The target is the positive response regulator for colanic capsule biosynthesis from Burkholderiales.

Its sequence: MKKQTVILADDHPLILMGLRDLVEKDASFELLGAVSSSTALVSLMRDAEPDMVITDYSMPGDETYGDGIRMIKYLIRHFPNTKILTMTMMSNPMIISALYDAGVYAVIRKSDDPAEFIAALHILRLGRKYYPPSFQKESKANERTKFIGERINSLSPKEFEVLRYFIQGKPIMQVALHLNRSIKTVSGQKIAAMHKLNVKTDQELIAFCLETGLFQ

The starting design, a 94-residue minibinder: SEEEDRKMLAFLRRLAELLRSDFAKVEDPELRAWLLEKTEEQFAIVDNAGRGAKRAHRSMLRFLERAERMLKRRKADPEFTMPFSFALYAFRAL

Co-folded model of the target and the binder:
């Protein structure tokens, strides 16, 4: 079979080193690069046009492309010939379902057996989506997670980052200072996010983020 | 081969550098001190390995397995222990 080209993205250096080692030892794959930010990932994907990307779900601090579901939707839209595998700390089925609805080929939870990573790459090489066993048990019964996933998928990167810091308990002024944005801008971004999530109050917003594990 | 040994030792040294950085963040001071001390022992083993790359690799794996058990026993933050467990799996596959 043809050797598949791979790019790795994760902002944790030890994870990246482990992923690099696993990919480089498997003759089915050719590693084109390993990066630690969304901006570096997009730049390398434009230059290299890889067959596959393995990306961390959470790479905070990149305000151009963000992280999470919004960044992944950007990758799928702009690189439709690249299969996306997402690595995440989360086990919440709503987030995992949202990732598959956005078009990823695989989700590997970092709490799962690391052997699942290599298995997933070989399934993707065959042109099939990989679903971890724990996800299939959970997703089987849950149409509600698809509806919630669609709302999460509508958030912009800037809105996502506002919510990330707001739910930590920071007042809007502190969020604005932290993100180097005006209070008016941050307030508008929070309100836009609340409309997209169909929540009306700050209490509902915080509950939604906690129940879904959107930032966990 | 001589090339393979040199590449393995460079890899092990880079791994020790990353471990030193990560273990410095461990909050439990007794565990942190132990982890850092053992990491420095791995630097010494790697730097003095000569043609002993396989021995240095086995020493690193034994250390990583023990460190993983200590981190889990002390209930270290999963955000810290999961990257470490992932890396250990990758290196065991060598």
């Amino acid at each position: 079979m043809k050797k598949q080209t791979v790019i790795l993205a994760d902002d944790h250096p030890l994870i990246l080193m482990g992923l690099r080692d696993l990919v480089e030892k498997d003759a089915s794959f050719e590693l084109l690069g390993a990066v630690s930010s969304s901006t570096a990932l997009v730049s390398l994907m434009r230059d290299a046009e890889p067959d596959m990307v393995i990306t961390d779900y959470s790479m905070p601090g990149d305000e151009t492309y963000g992280d999470g579901i919004r960044m992944i939707k950007y990758l799928i839209r702009h690189f439709p010939n690249t299969k996306i595998l997402t690595m995440t700390m989360m086990s919440n089925p709503m987030i995992i379902s949202a990732l598959y609805d956005a078009g990823v080929y695989a989700v590997i939870r970092k709490s799962d057996d690391p052997a699942e990573f290599i298995a997933a790459l070989h399934i993707l090489r065959l042109g099939r989506k990989y679903y971890p066993p724990s996800f299939q048990k959970e997703s089987k019964a849950n149409e509600r997670t698809k509806f919630i996933g669609e709302r999460i998928n509508s958030l912009s990167p800037k809105e996502f980052e506002v919510l990330r810091y707001f739910i930590q308990g920071k007042p809007i002024m502190q969020v604005a200072l932290h993100l180097n944005r005006s209070i008016k801008t941050v307030s508008g971004q929070k309100i836009a996010a609340m409309h997209k999530l169909n929540v009306k109050t700050d209490q509902e917003l915080i509950a939604f983020c906690l129940e879904t594990g959107l930032f966990q | 081969s001589e090339e393979e040994d040199r590449k393995m030792l460079a890899f092990l040294r880079r791994l020790a550098e990353l471990l030193r950085s990560d273990f410095a963040k461990v909050e439990d001071p007794e565990l942190r001190a132990w982890l850092l001390e053992k990491t420095e022992e791995q630097f010494a083993i790697v730097d003095n390995a000569g043609r002993g790359a396989k021995r240095a690799h086995r020493s690193m794996l034994r250390f990583l397995e023990r460190a993983e058990r200590m981190l889990k026993r002390r209930k270290a933050d999963p955000e810290f222990t999961m990257p470490f467990s992932f890396a250990l799996y990758a290196f065991r596959a060598l």

The site centers on a largely hydrophobic helical stretch of the target, from P13 to K25, bordered by H12, M87, M89, K110 and P114. The binder meets it with its first and fourth helices. Every structure and outcome here is a computed prediction, untested by experiment.

Is predicted binding gained or reduced with D22Q? Neither; it's about unchanged. On the binder's first helix, D22 only grazes target H12 and L14, and glutamine only grazes target P13. Neither side chain seems to contribute much here, and the start remains the running best.

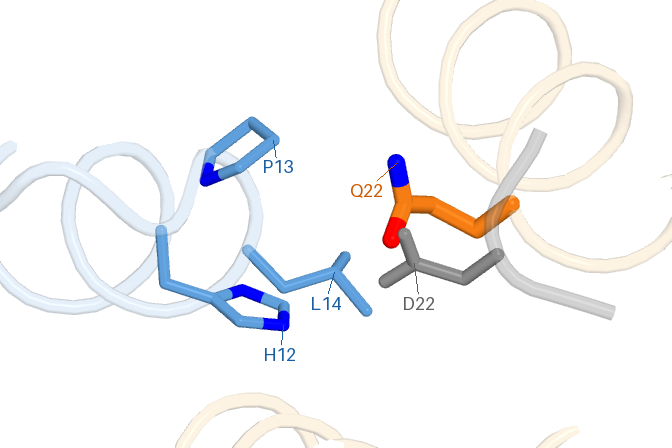
D22Q, with the old side chain in gray, the new one in orange and target H12, P13 and L14 in blue. Only one of the repeated predictions is pictured each time, with dashes for its possible hydrogen bonds; only those that persist from model to model count as bonds in the text.

Is the interaction likely to be reinforced by R14E? No, it is likely left as is. The swap reverses a charge on the first helix, but glutamate rests against target M17 just as arginine does. It is not kept.

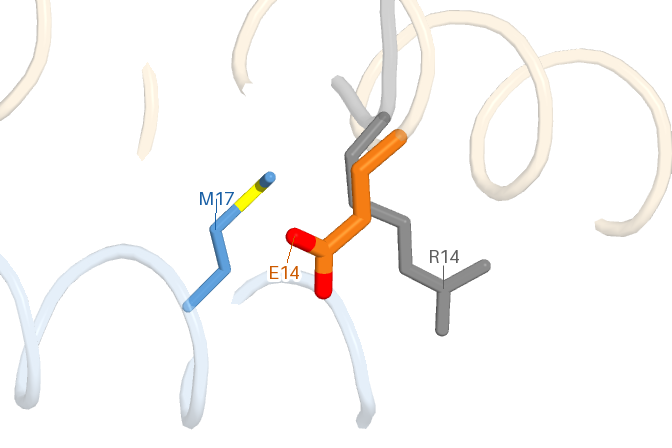
R14E beside target M17.

How does L94Y fare against the running best? About equally, in the prediction. The binder's last residue, L94, lies against target K25. Tyrosine keeps that contact and adds packing and a hydrogen bond with target D21, while binder F86 loses target L22. Gain and loss may cancel, and leucine stays.

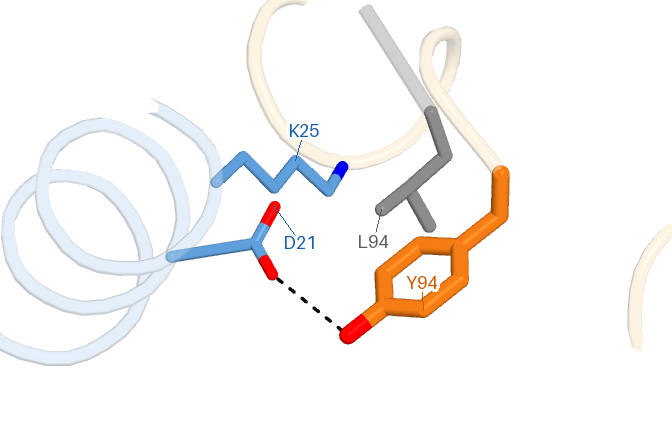
L94Y with target D21 and K25.

Does R14W strengthen the binder's hold? No, predicted binding gets far weaker. Arginine leans on target M17, but the mutant has no reliable bound structure to inspect. A bulky, rigid ring may fit poorly where a flexible, charged chain is tolerated.

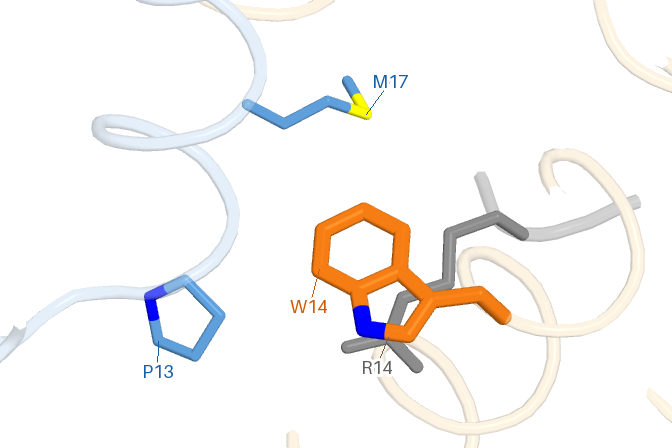
R14W near target P13 and M17.

Is binding gained or reduced with L15F? Reduced, the model predicts. On the first helix, L15 also touches target M17. Phenylalanine keeps the hydrophobic character, so its size or shape may be the trouble, though the mutant's placement is too uncertain to tell.

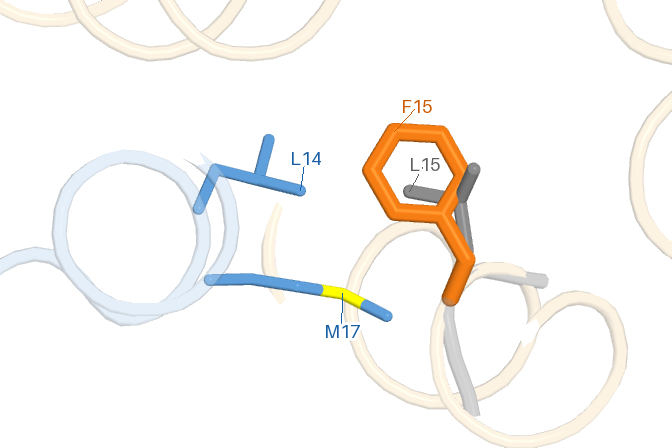
L15F with target L14 and M17.

Is P83Q likely to reinforce the interaction? Yes, likely reinforced. On the fourth helix, proline sits against target H12 and I15. Glutamine hydrogen-bonds to target H12 and K110 and reaches target M89, while binder F86 picks up target I108 and K110 but loses L22. A longer side chain with an amide tip seems to suit this polar edge of the site, and the mutant becomes the running best.

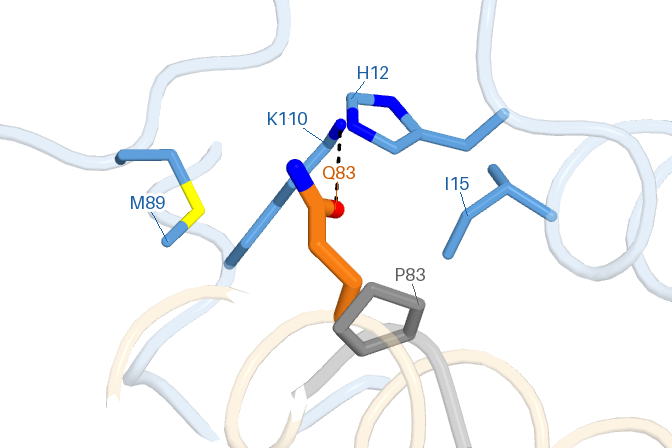
P83Q among target H12, I15, M89 and K110.

How does L15N+F91M compare with the running best? It is predicted to fare far worse. Binder L15 and F91 both cover target M17, and F91 also meets target L14 and G18. Making one polar and removing the other's ring may break up this hydrophobic cluster. No dependable complex emerges, and neither swap can be blamed alone.

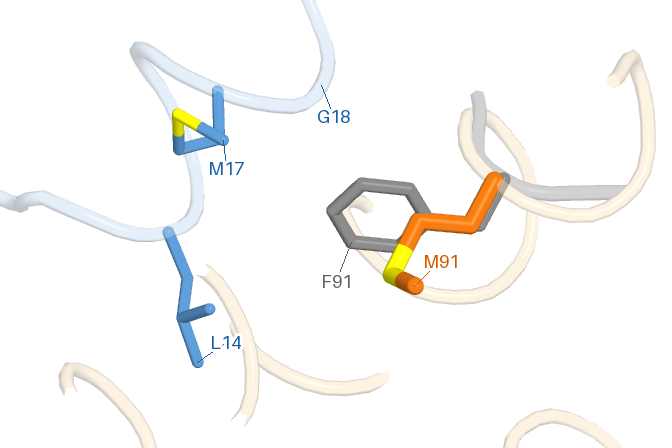
F91M with target L14, M17 and G18.

Does R14F+D22I tighten the binder's grip? No, computed binding gets far weaker. The charged originals touch target M17 and L14 respectively, and with both turned hydrophobic the binder cannot be placed with confidence. The ring at binder position 14 recalls R14W, but isoleucine could also be responsible.

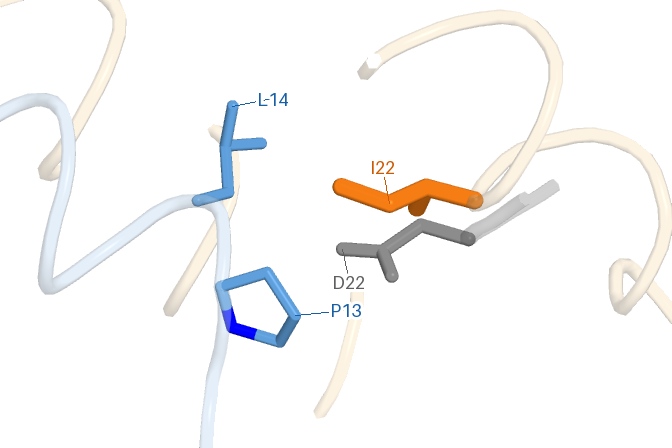
D22I beside target P13 and L14.

Is binding gained or reduced with A87M? Greatly reduced, in the model. On the fourth helix, A87 tucks against target L14 and I15. Methionine keeps only L14, and binder Q83 loses target M89 and K110, hydrogen bond included. Despite new contacts elsewhere, the larger side chain seems to unsettle its neighbors in this setting, so alanine stays.

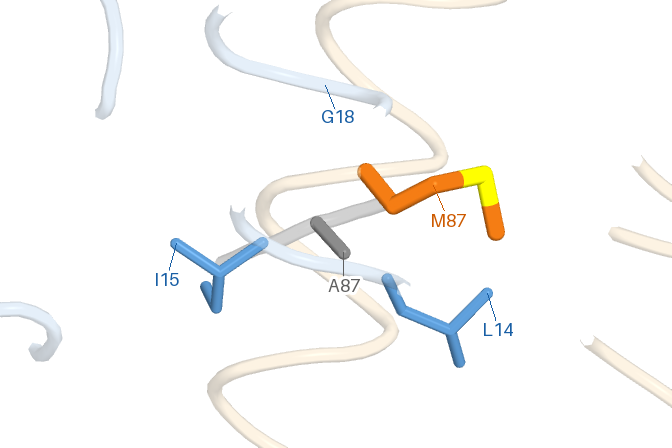
A87M with target L14, I15 and G18.

Is the interaction likely to be reinforced by Q83S? No, it is likely undermined, and badly. Serine touches only target I15, giving up glutamine's hydrogen bonds to target H12 and K110, and binder L18, M82 and F86 also shed contacts. Serine is polar too, but probably too short to span this edge.

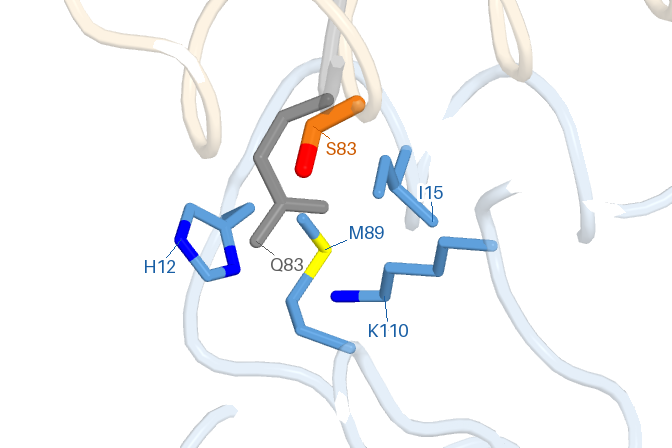
Q83S among target H12, I15, M89 and K110.

How does D22Q+A87M fare against the target? Better, by prediction, and both swaps join the running best. Binder Q22 lies against target P13 as well as the L14 that aspartate touches. The binder's new M87 covers target L14 and M17, where alanine meets L14 and I15, and binder F80 and Q83 also close in on target L14.

A87M alone does far worse on the same background, and D22Q alone makes no clear difference to the start. The swaps therefore appear to depend on each other, perhaps because a neutral glutamine lets the binder settle around target L14 in a way that accommodates methionine.

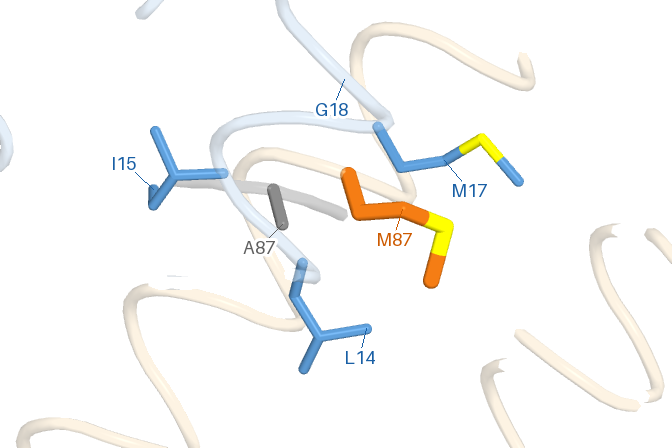
A87M with target L14, I15, M17 and G18.

Does L15A strengthen the hold on the target? No, predicted binding stays roughly where it was. Alanine still touches target M17, as leucine does. Set beside L15F, this suggests that the position tolerates losing bulk better than gaining it. Leucine is retained.

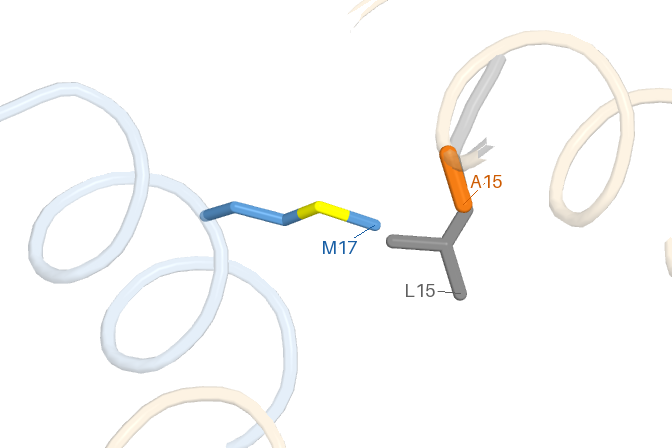
L15A beside target M17.

Is binding gained or reduced with F86W? It is predicted to be reduced. On the fourth helix, F86 nestles among target I15, G18, L19, L22, M87 and P114. Tryptophan reaches target F117 and K110, hydrogen-bonding to the latter's backbone, but lets go of target G18 and L22. Phenylalanine's fit against the target helix seems to be worth more than the added bond.

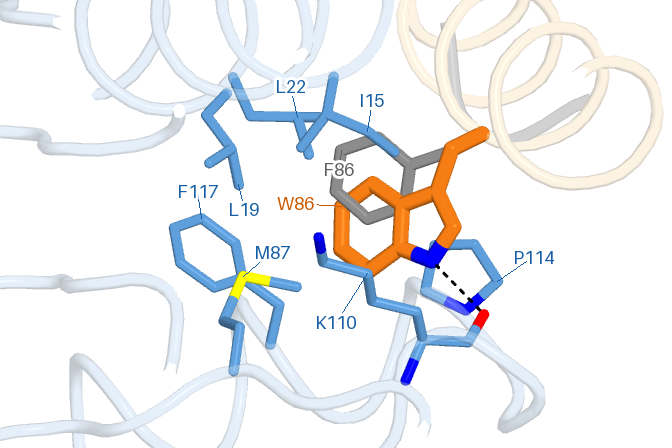
F86W among target I15, L19, L22, M87, K110, P114 and F117.

Is Q83N likely to reinforce the interaction? No, it likely leaves it as is. In the current running best, Q83 rests on target H12, L14 and I15 without its earlier hydrogen bonds. Asparagine keeps H12 and I15 and hydrogen-bonds to target K110. Binder E79 gains a salt bridge to that lysine but also nears the like-charged target D56. These effects may offset each other, and glutamine stays.

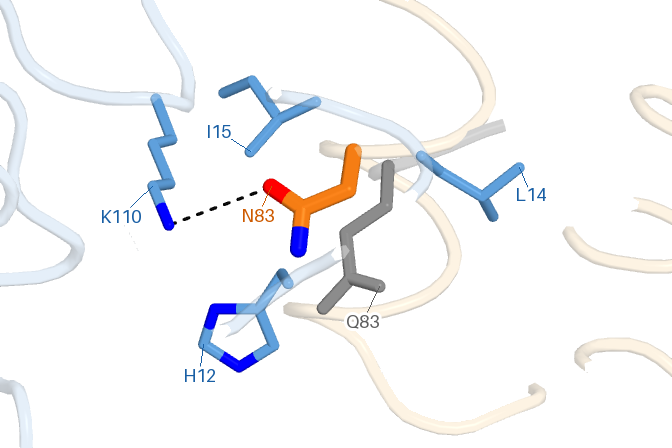
Q83N with target H12, L14, I15 and K110.

How does R14E fare on the current running best? It is predicted to fare better, and it is carried forward. Here arginine only brushes target M17, whereas glutamate lies against it and forms a salt bridge with target R20. The backbone of binder F91 also gains a hydrogen bond to target K25. The same swap makes no salt bridge in the starting design, so the intervening changes may have brought the opposite charges within reach.

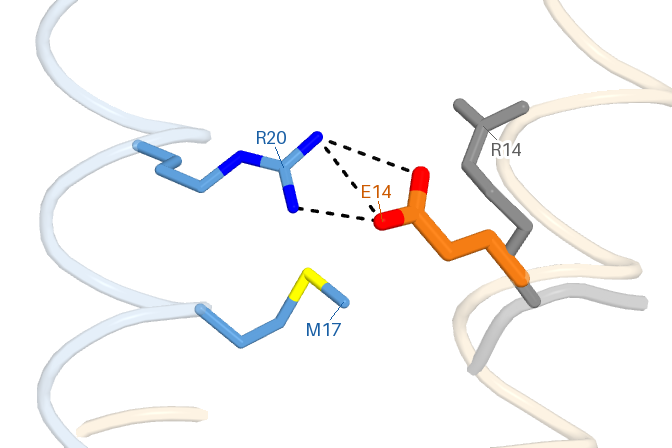
R14E with target M17 and R20.

Does E14Q+F86W strengthen the binder's hold? No, modelled binding gets far weaker. Glutamine loses the salt bridge to target R20 and most of the contact with target M17, while tryptophan again gives up target G18 and L22. Both swaps plausibly cost something, but this mutant cannot separate their shares.

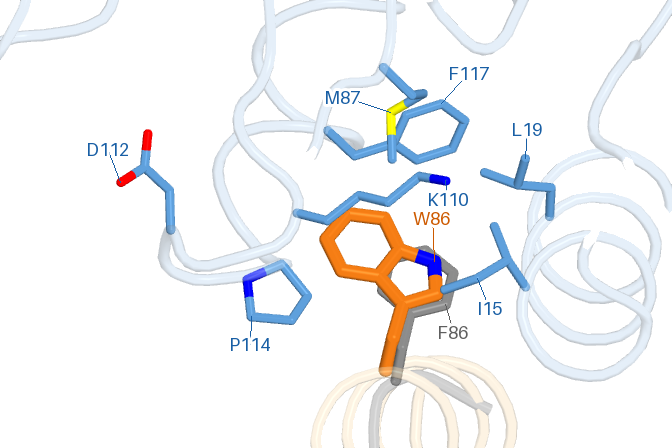
F86W among target I15, L19, M87, K110, D112, P114 and F117.

Is predicted binding gained or reduced with A90G? Gained, and the swap is kept. On the fourth helix, A90 touches target G18 and L22, and its backbone hydrogen-bonds to target K25. Glycine only skims the surface, and binder F91 loses its bond to K25 too, but binder Y89 now meets target L22 and binder L94 meets target D21. Glycine usually costs helix stability, yet dropping a methyl group here may let the neighbors sit closer.

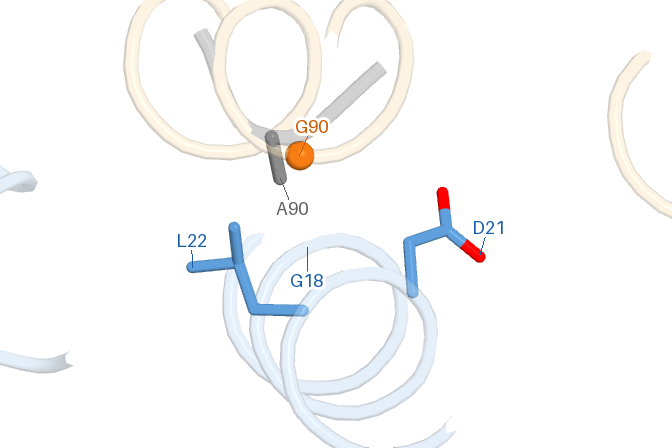
A90G with target G18, D21 and L22.

The best design overall carries R14E+D22Q+P83Q+A87M+A90G. It ranks far above the start, and its interface is predicted with confidence.

Its sequence: SEEEDRKMLAFLRELAELLRSQFAKVEDPELRAWLLEKTEEQFAIVDNAGRGAKRAHRSMLRFLERAERMLKRRKADPEFTMQFSFMLYGFRAL

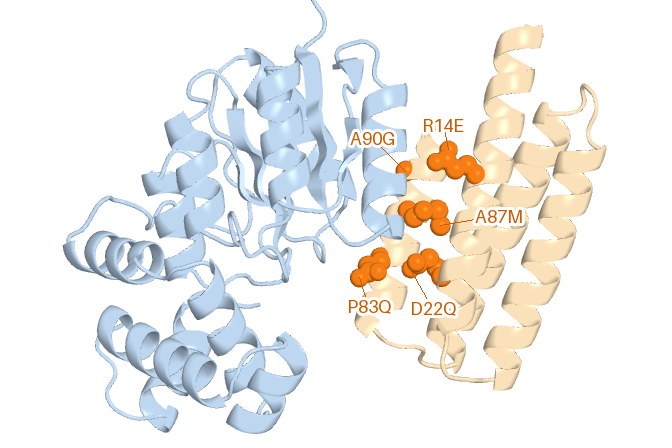
The final complex, with the target in pale blue, the binder in pale orange and the side chains that differ from the start as orange spheres.

The predictions favor a binder that wraps the target's helix in hydrophobic side chains. Binder F86 fills the pocket around target I15, L19 and L22, with binder Y89 alongside. Binder F11, L18, F80, F84 and M87 between them cover target L14 and M17, though that methionine helps only when paired with binder Q22. At the edges, the model prefers an amide at binder position 83 near target H12, a glutamate at 14 where it can reach target R20, and glycine at 90.

The binder swaps to avoid are tryptophan at 14 or 86, phenylalanine at 15 and serine at 83, along with the pairs L15N+F91M and R14F+D22I. On this target, close fit appears to count for more than added bulk or an extra hydrogen bond, and each side chain has to suit its neighbors.